The starting design is an antibody Fv that sits across the helices of an antitoxin VbhA domain-containing protein from Bradyrhizobium. Every structure and binding outcome described here is computed, not measured.

Target sequence: MIGQEGQRPSSAHHYAERNLDNRIEQAKRRVEQGRRIIARQRKRIVDGSAAADLLETFEQSQTIFEEDLARLLRERDGR

Starting design, numbered sequentially along each chain: VH: EVQLVESGGGLVQPGGSLRLSCAASEITISDSHLRWVRQAPGKGLEWVSDISYGGITSYADSVKGRFSISRDNSKNTMYLQMSDLRAEDTAVYYCARESSESGFGFDVWGQGTTVTVSS VL: DIQMTQSPASLSASVGDRVTISCQASQDLFNIYNWYQHKPGRAPKLLIFDASNLETGVPSRFSGSGSGTHFTLTISSLQPEDIATYYCLQTSVLLATFGGGTKVEIK

The site is a hydrophobic patch, including target Ile37, Phe58, Ile64 and Phe65, bordered by polar residues and many arginines. VL Leu29, Phe30 and Ile32 in CDR-L1 cover part of it, while VL Val93, Leu94 and Leu95 in CDR-L3 lie along the stretch from target Thr57 to Ile64. VH Phe104 rests against target Arg30 and Phe65, and VL Asp50 forms salt bridges with target Arg29 and Arg30. Each mutant is compared with the parent sequence, meaning the best design so far.

Q: What happens when VL N31M replaces a small amide in CDR-L1 with a flexible, nonpolar side chain?

A: Predicted binding is essentially unchanged. Asparagine only grazes target Gln33 and Ile37, whereas methionine settles against Gln33. Elsewhere, VH His33 loses its hydrogen bond to target Asp68, which may offset that gain. The mutation is not kept.

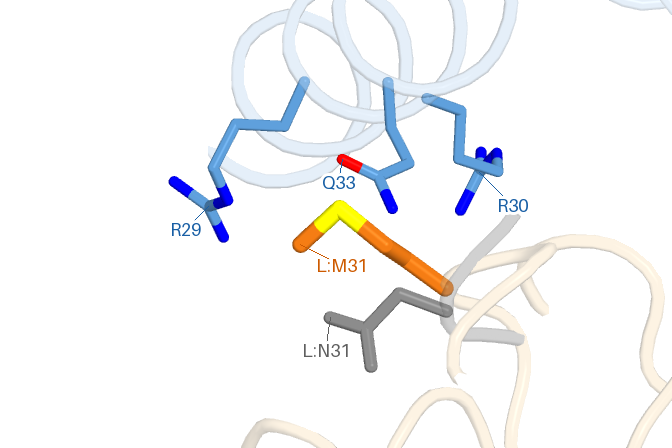
VL N31M near target Arg29, Arg30 and Gln33, with the old binder laid onto the new pose (old side chain gray, new one orange, target residues blue). Throughout, dashed lines are the polar contacts of just the one model drawn; the description keeps to bonds found in a majority of the models.

Q: How does a larger aromatic ring in CDR-H3, VH F104W, fare?

A: It is predicted to improve binding. Phenylalanine touches target Arg30 and Phe65; tryptophan, in a shifted pose, spans Ile64, Phe65 and Asp68. Its broader indole probably covers the hydrophobic patch better. Backbone hydrogen bonds also appear from VL Leu29 to target Gln33 and from VL Ser92 to target Ser61, although VH His33, VH Tyr53 and VL Asp50 each give up a contact. This mutant becomes the parent sequence.

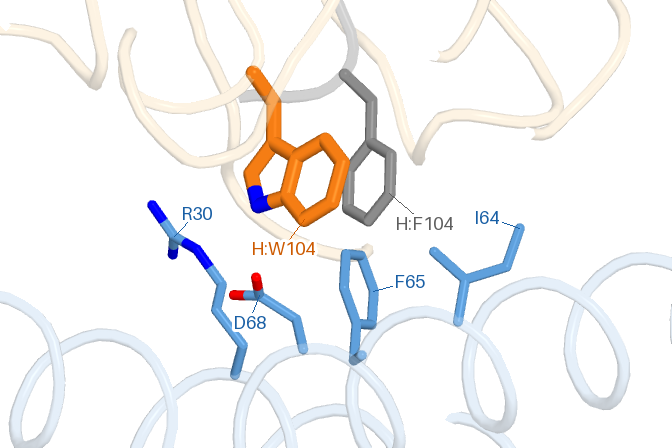
VH F104W with target Arg30, Ile64, Phe65 and Asp68.

Q: What if VH W104F is combined with VL F30Y, which adds a hydroxyl to a CDR-L1 ring?

A: The pair underperforms in silico and is dropped. No reliable pose emerges, so the new contacts are unknown. The mutant surrenders the tryptophan that just helped and alters VL Phe30, which nestles among target Gly34, Ile37, Phe58, Ser61 and Phe65. A hydroxyl may be costly to bury there, but its effect is not isolated.

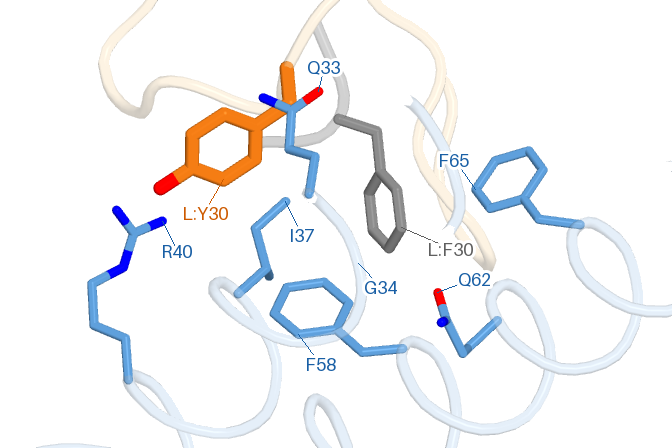
VL F30Y laid onto the parent sequence's pose, near target Gly34, Ile37, Phe58 and Phe65.

Q: Does shortening an acidic side chain in CDR-H3, with VH E101D, matter?

A: Predicted binding stays about the same. Glutamate only skims target Arg23 and Arg71, while aspartate forms a salt bridge with Arg23. An ion pair at the edge of an interface may add little, because water competes for both charges. The parent sequence keeps its glutamate.

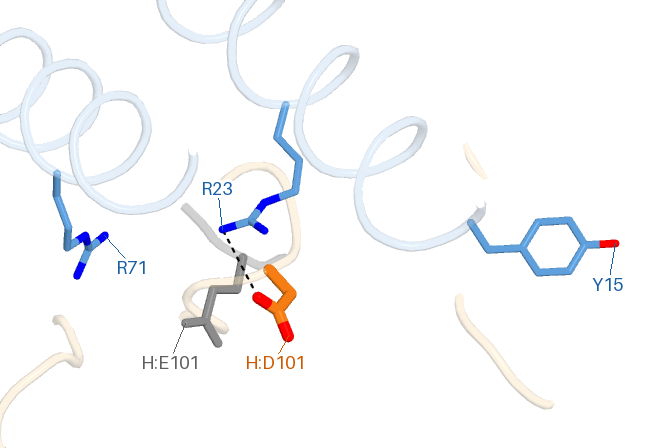
VH E101D with target Tyr15, Arg23 and Arg71.

Q: What comes of pairing VH S52Q in CDR-H2 with VL F30A in CDR-L1?

A: Predicted binding is greatly reduced, and neither mutation is kept. The mutant cannot be placed on the target with confidence. VH Ser52 makes only glancing contact with target Ile64, whereas the ring of VL Phe30 lies against target Ile37, Phe58 and Phe65. Losing that ring is a plausible cause, though the longer glutamine could also contribute.

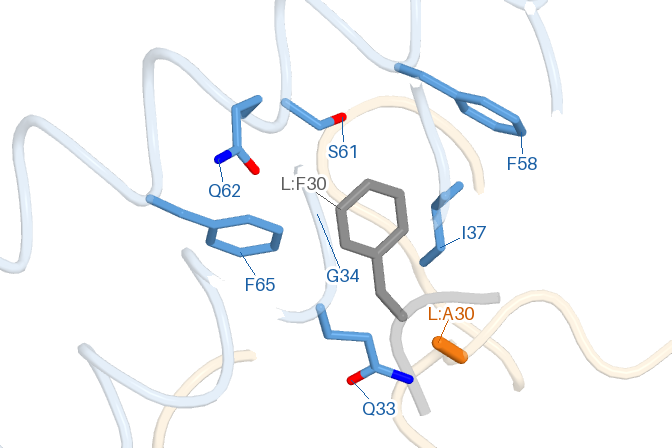
VL F30A laid onto the parent sequence's pose, near target Ile37, Phe58, Ser61 and Phe65.

Q: How about VH G103W in CDR-H3 together with VL E55H in CDR-L2?

A: This combination is predicted to impair binding and is set aside. Neither original residue touches the target steadily, nor does the histidine, and the new tryptophan merely brushes target Gln26, Ala27 and Asp68. As the pose moves, VL Leu94 gains contact with target Ser61, but VH Trp104 leaves target Asp68, VH Ile56 leaves target Gln60, and VL Leu29 loses its hydrogen bond. Replacing a flexible glycine with a bulky ring may disturb the loop, although the two mutations are not tested separately.

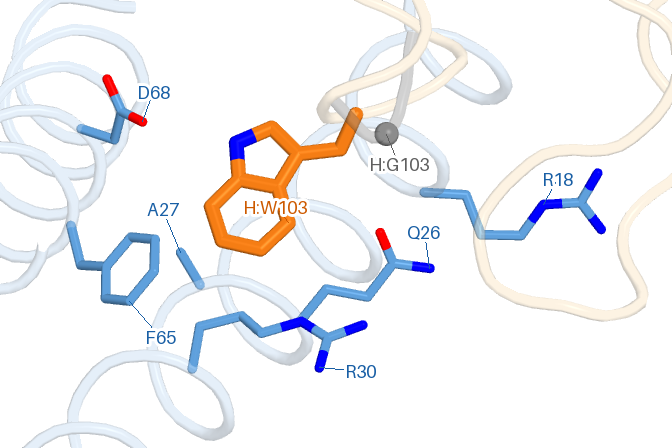
VH G103W with target Gln26, Ala27, Arg30 and Asp68.

Q: What does VL E55Y, trading an acid for an aromatic ring, do?

A: It is predicted to be harmless, but brings no clear gain and is not adopted. Neither side chain holds a contact with the target. VH Trp104 picks up a contact with target Arg30, to no evident effect.

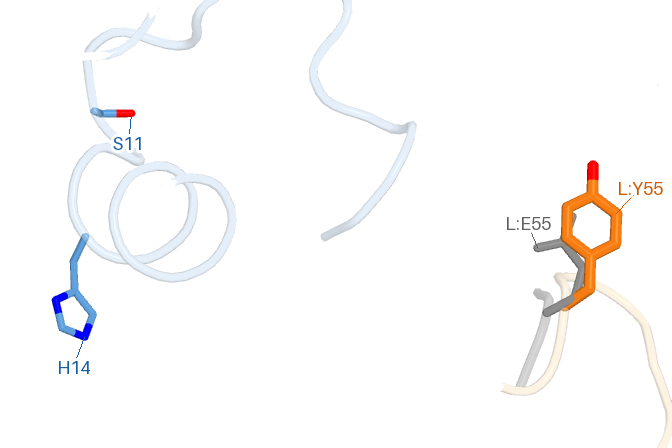
VL E55Y with target Ser11 and His14.

Q: What follows when VH E101R reverses a charge in CDR-H3?

A: Predicted binding is about level, so the parent sequence stands. Arginine puts a positive charge near target Arg23, which glutamate only skims, and VL Leu29 loses its hydrogen bond to target Gln33. With both attraction and repulsion making little difference, charge at this position seems unimportant.

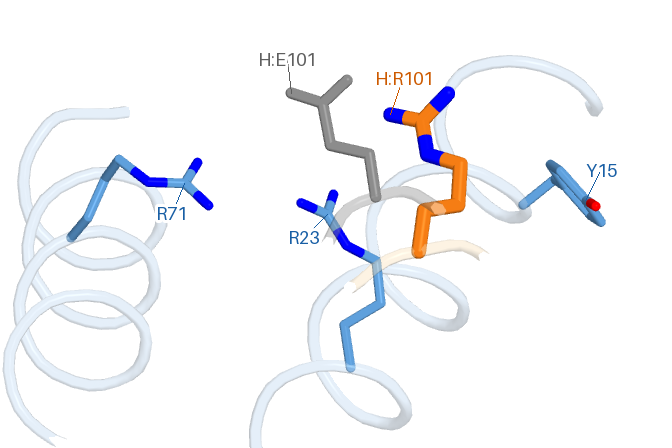
VH E101R with target Tyr15, Arg23 and Arg71.

Q: How does the design respond when VL L29A trims a CDR-L1 leucine to alanine?

A: It performs much like the parent sequence in silico, and leucine stays. Alanine still reaches target Phe58, which may explain the tolerance, although the backbone hydrogen bond to target Gln33 disappears. Meanwhile VH Tyr53 regains target Arg71, and VH Ile56 parts from target Gln60.

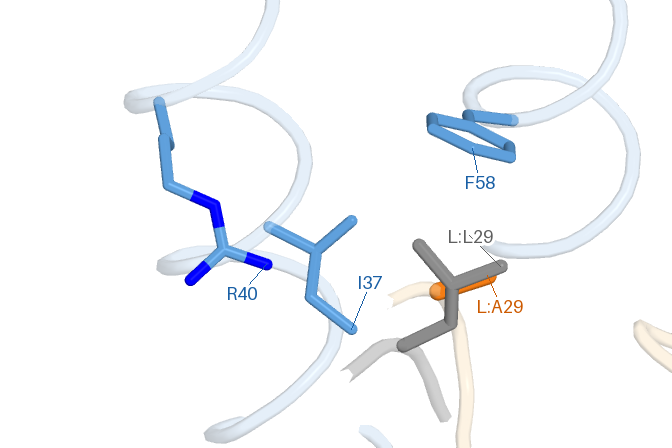
VL L29A with target Ile37, Arg40 and Phe58.

Q: What is the effect of another aromatic ring in CDR-L1, VL N31F?

A: Predicted binding hardly moves, and the mutation is left behind. In the parent sequence, asparagine rests on target Gln33. Phenylalanine only grazes Gln33 and Ile37 in a shifted pose that lacks the VL Leu29 hydrogen bond. The added surface apparently finds no snug fit.

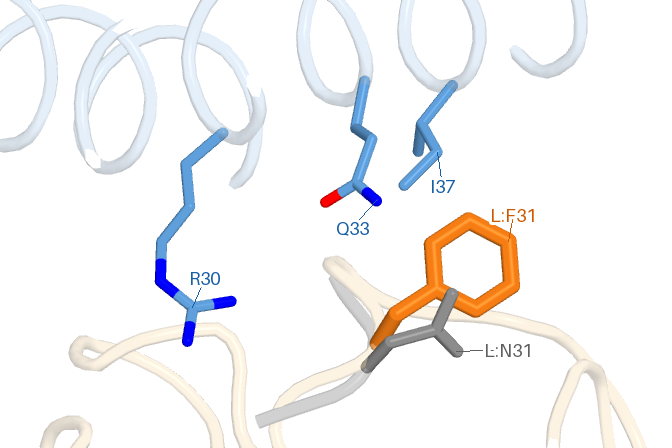
VL N31F with target Arg30, Gln33 and Ile37.

Q: And VL L29I, which moves the side chain's branch closer to the backbone?

A: It is predicted to be neutral and is not retained. Leucine touches target Phe58 and forms a backbone hydrogen bond with Gln33, whereas isoleucine just brushes Ile37. VH Trp104 also loses contact with target Ile64. The contacts do not explain why these losses cost so little.

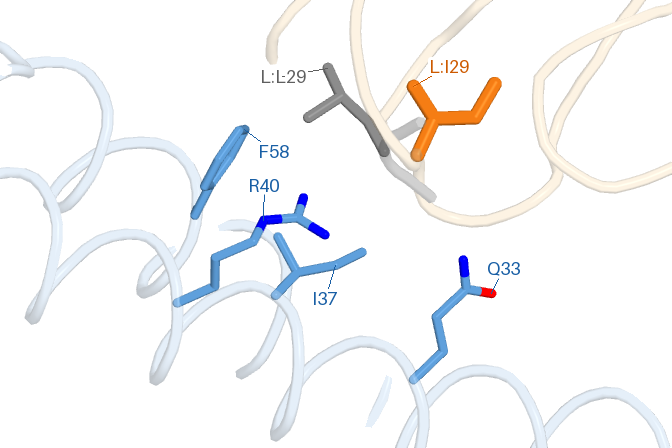
VL L29I with target Gln33, Ile37 and Phe58.

Q: What happens when VH W104S puts a small polar residue in CDR-H3?

A: The mutation is predicted to be very harmful and is discarded. Tryptophan covers target Ile64, Phe65 and Asp68, while serine yields no dependable pose. The order at this position, tryptophan ahead of phenylalanine and far ahead of serine, suggests that a broad aromatic surface anchors the binder.

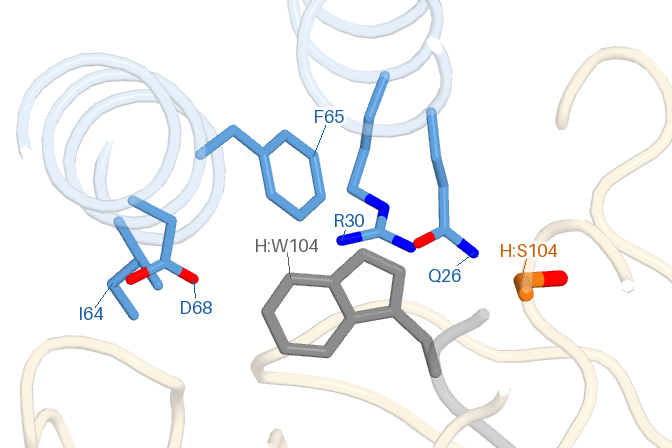
VH W104S with target Arg30, Ile64, Phe65 and Asp68.

Q: Does an aliphatic residue in CDR-L2, VL E55L, make a difference?

A: Predicted binding is effectively unchanged, and glutamate remains. Like glutamate, histidine and tyrosine, leucine makes no lasting contact with the target, so this position probably lies outside the working interface.

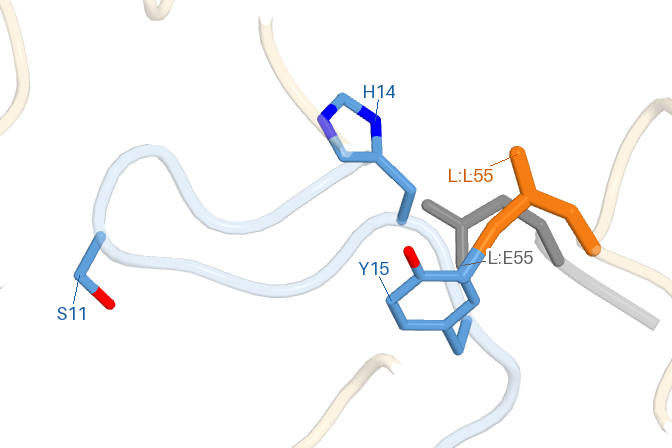
VL E55L with target Ser11, His14 and Tyr15.

Q: How does VL I32F, exchanging a branched CDR-L1 side chain for a ring, turn out?

A: It outperforms the parent sequence in silico and takes its place. Isoleucine touches target Arg30 and Phe65; phenylalanine lies against Arg29, Arg30 and Gln33. A flat ring may suit the long stems and planar ends of these side chains. The pose shifts, giving target Arg30 a backbone hydrogen bond with VH Gly103 and contact with VH Trp104, while VH Ile56 meets target Thr63. In exchange, VL Leu29 lets go of target Gln33 and Phe58, and VL Phe30 of target Gly34.

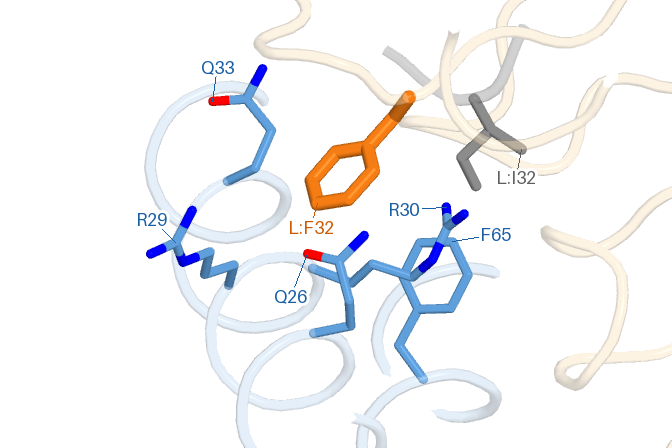
VL I32F with target Arg29, Arg30, Gln33 and Phe65.

Q: What do VL N31I in CDR-L1 and VL V93P in CDR-L3 do together?

A: They are predicted to be helpful, and both are carried forward. VL Asn31 by now only skims target Gln26, whereas isoleucine presses against target Arg29, Arg30 and Gln33. VL Val93 touches target Ile37 and Phe58, whereas proline sits on Ser61, Ile64 and Phe65, with a backbone hydrogen bond to Ser61. Isoleucine may add useful nonpolar contact and proline may stiffen its loop, but neither can be credited alone.

The pose shifts here too. VL Gln27 gains a hydrogen bond to target Arg44, VL Asp28 forms a salt bridge with target Arg40, and VH Ser100 replaces VH Gly103 as the backbone partner of target Arg30. VH Ser52 and Ile56 lose contact with target Ile64 and Thr63, respectively.

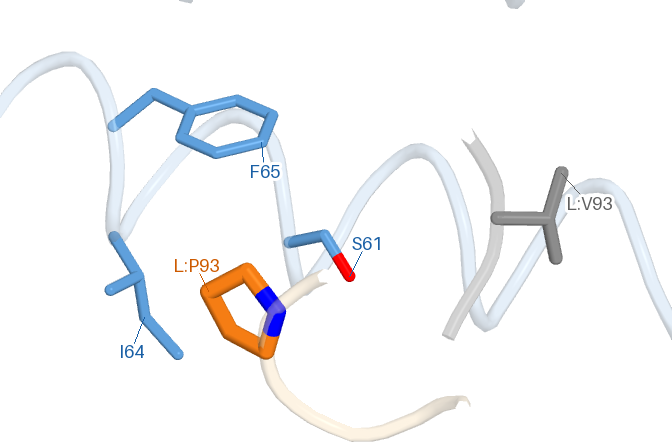
VL V93P near target Ser61, Ile64 and Phe65, with the old binder laid onto the new pose.

The best design overall carries VH F104W and VL N31I, I32F and V93P. It far outperforms the starting design in silico, and its interface is modelled with confidence.

Final design: VH: EVQLVESGGGLVQPGGSLRLSCAASEITISDSHLRWVRQAPGKGLEWVSDISYGGITSYADSVKGRFSISRDNSKNTMYLQMSDLRAEDTAVYYCARESSESGWGFDVWGQGTTVTVSS VL: DIQMTQSPASLSASVGDRVTISCQASQDLFIFYNWYQHKPGRAPKLLIFDASNLETGVPSRFSGSGSGTHFTLTISSLQPEDIATYYCLQTSPLLATFGGGTKVEIK

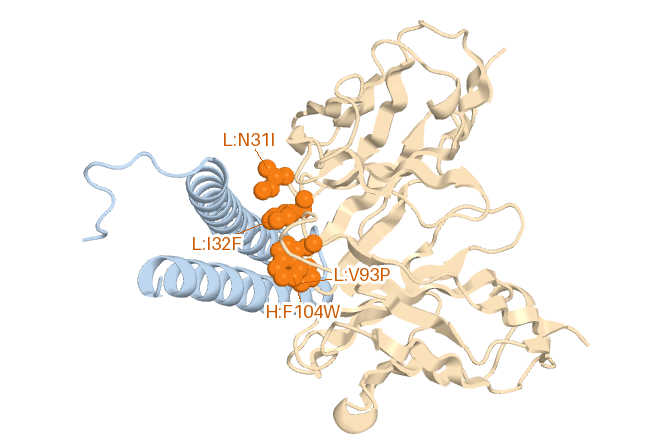
The whole final complex, with the target pale blue, the binder pale orange and the side chains that differ from the start as orange spheres.

Against this target, the predictions favor aromatic and aliphatic cover for the hydrophobic patch. The clearest preferences are tryptophan at VH 104, over target Arg30, Ile64, Phe65 and Asp68, and phenylalanine at VL 32, which ends up reaching from target Arg30 and Gln33 to Ile37 and Phe65. VL Ile31 and Pro93 are favored as a pair. VL Phe30 appears worth keeping, though it is only changed in double mutants. Around this core, the final model places VL Leu94 and Leu95 against target Ile64 and Phe58, and pairs the acidic VL Asp28 and Asp50 with target Arg40 and Arg30, but none of these four binder residues is tested by mutation.

The substitutions tried singly at VH 101, VL 29 and VL 55 make little predicted difference. The predictions argue against shrinking VH Trp104 and, less certainly, against replacing VL Phe30 or adding bulk at VH Gly103.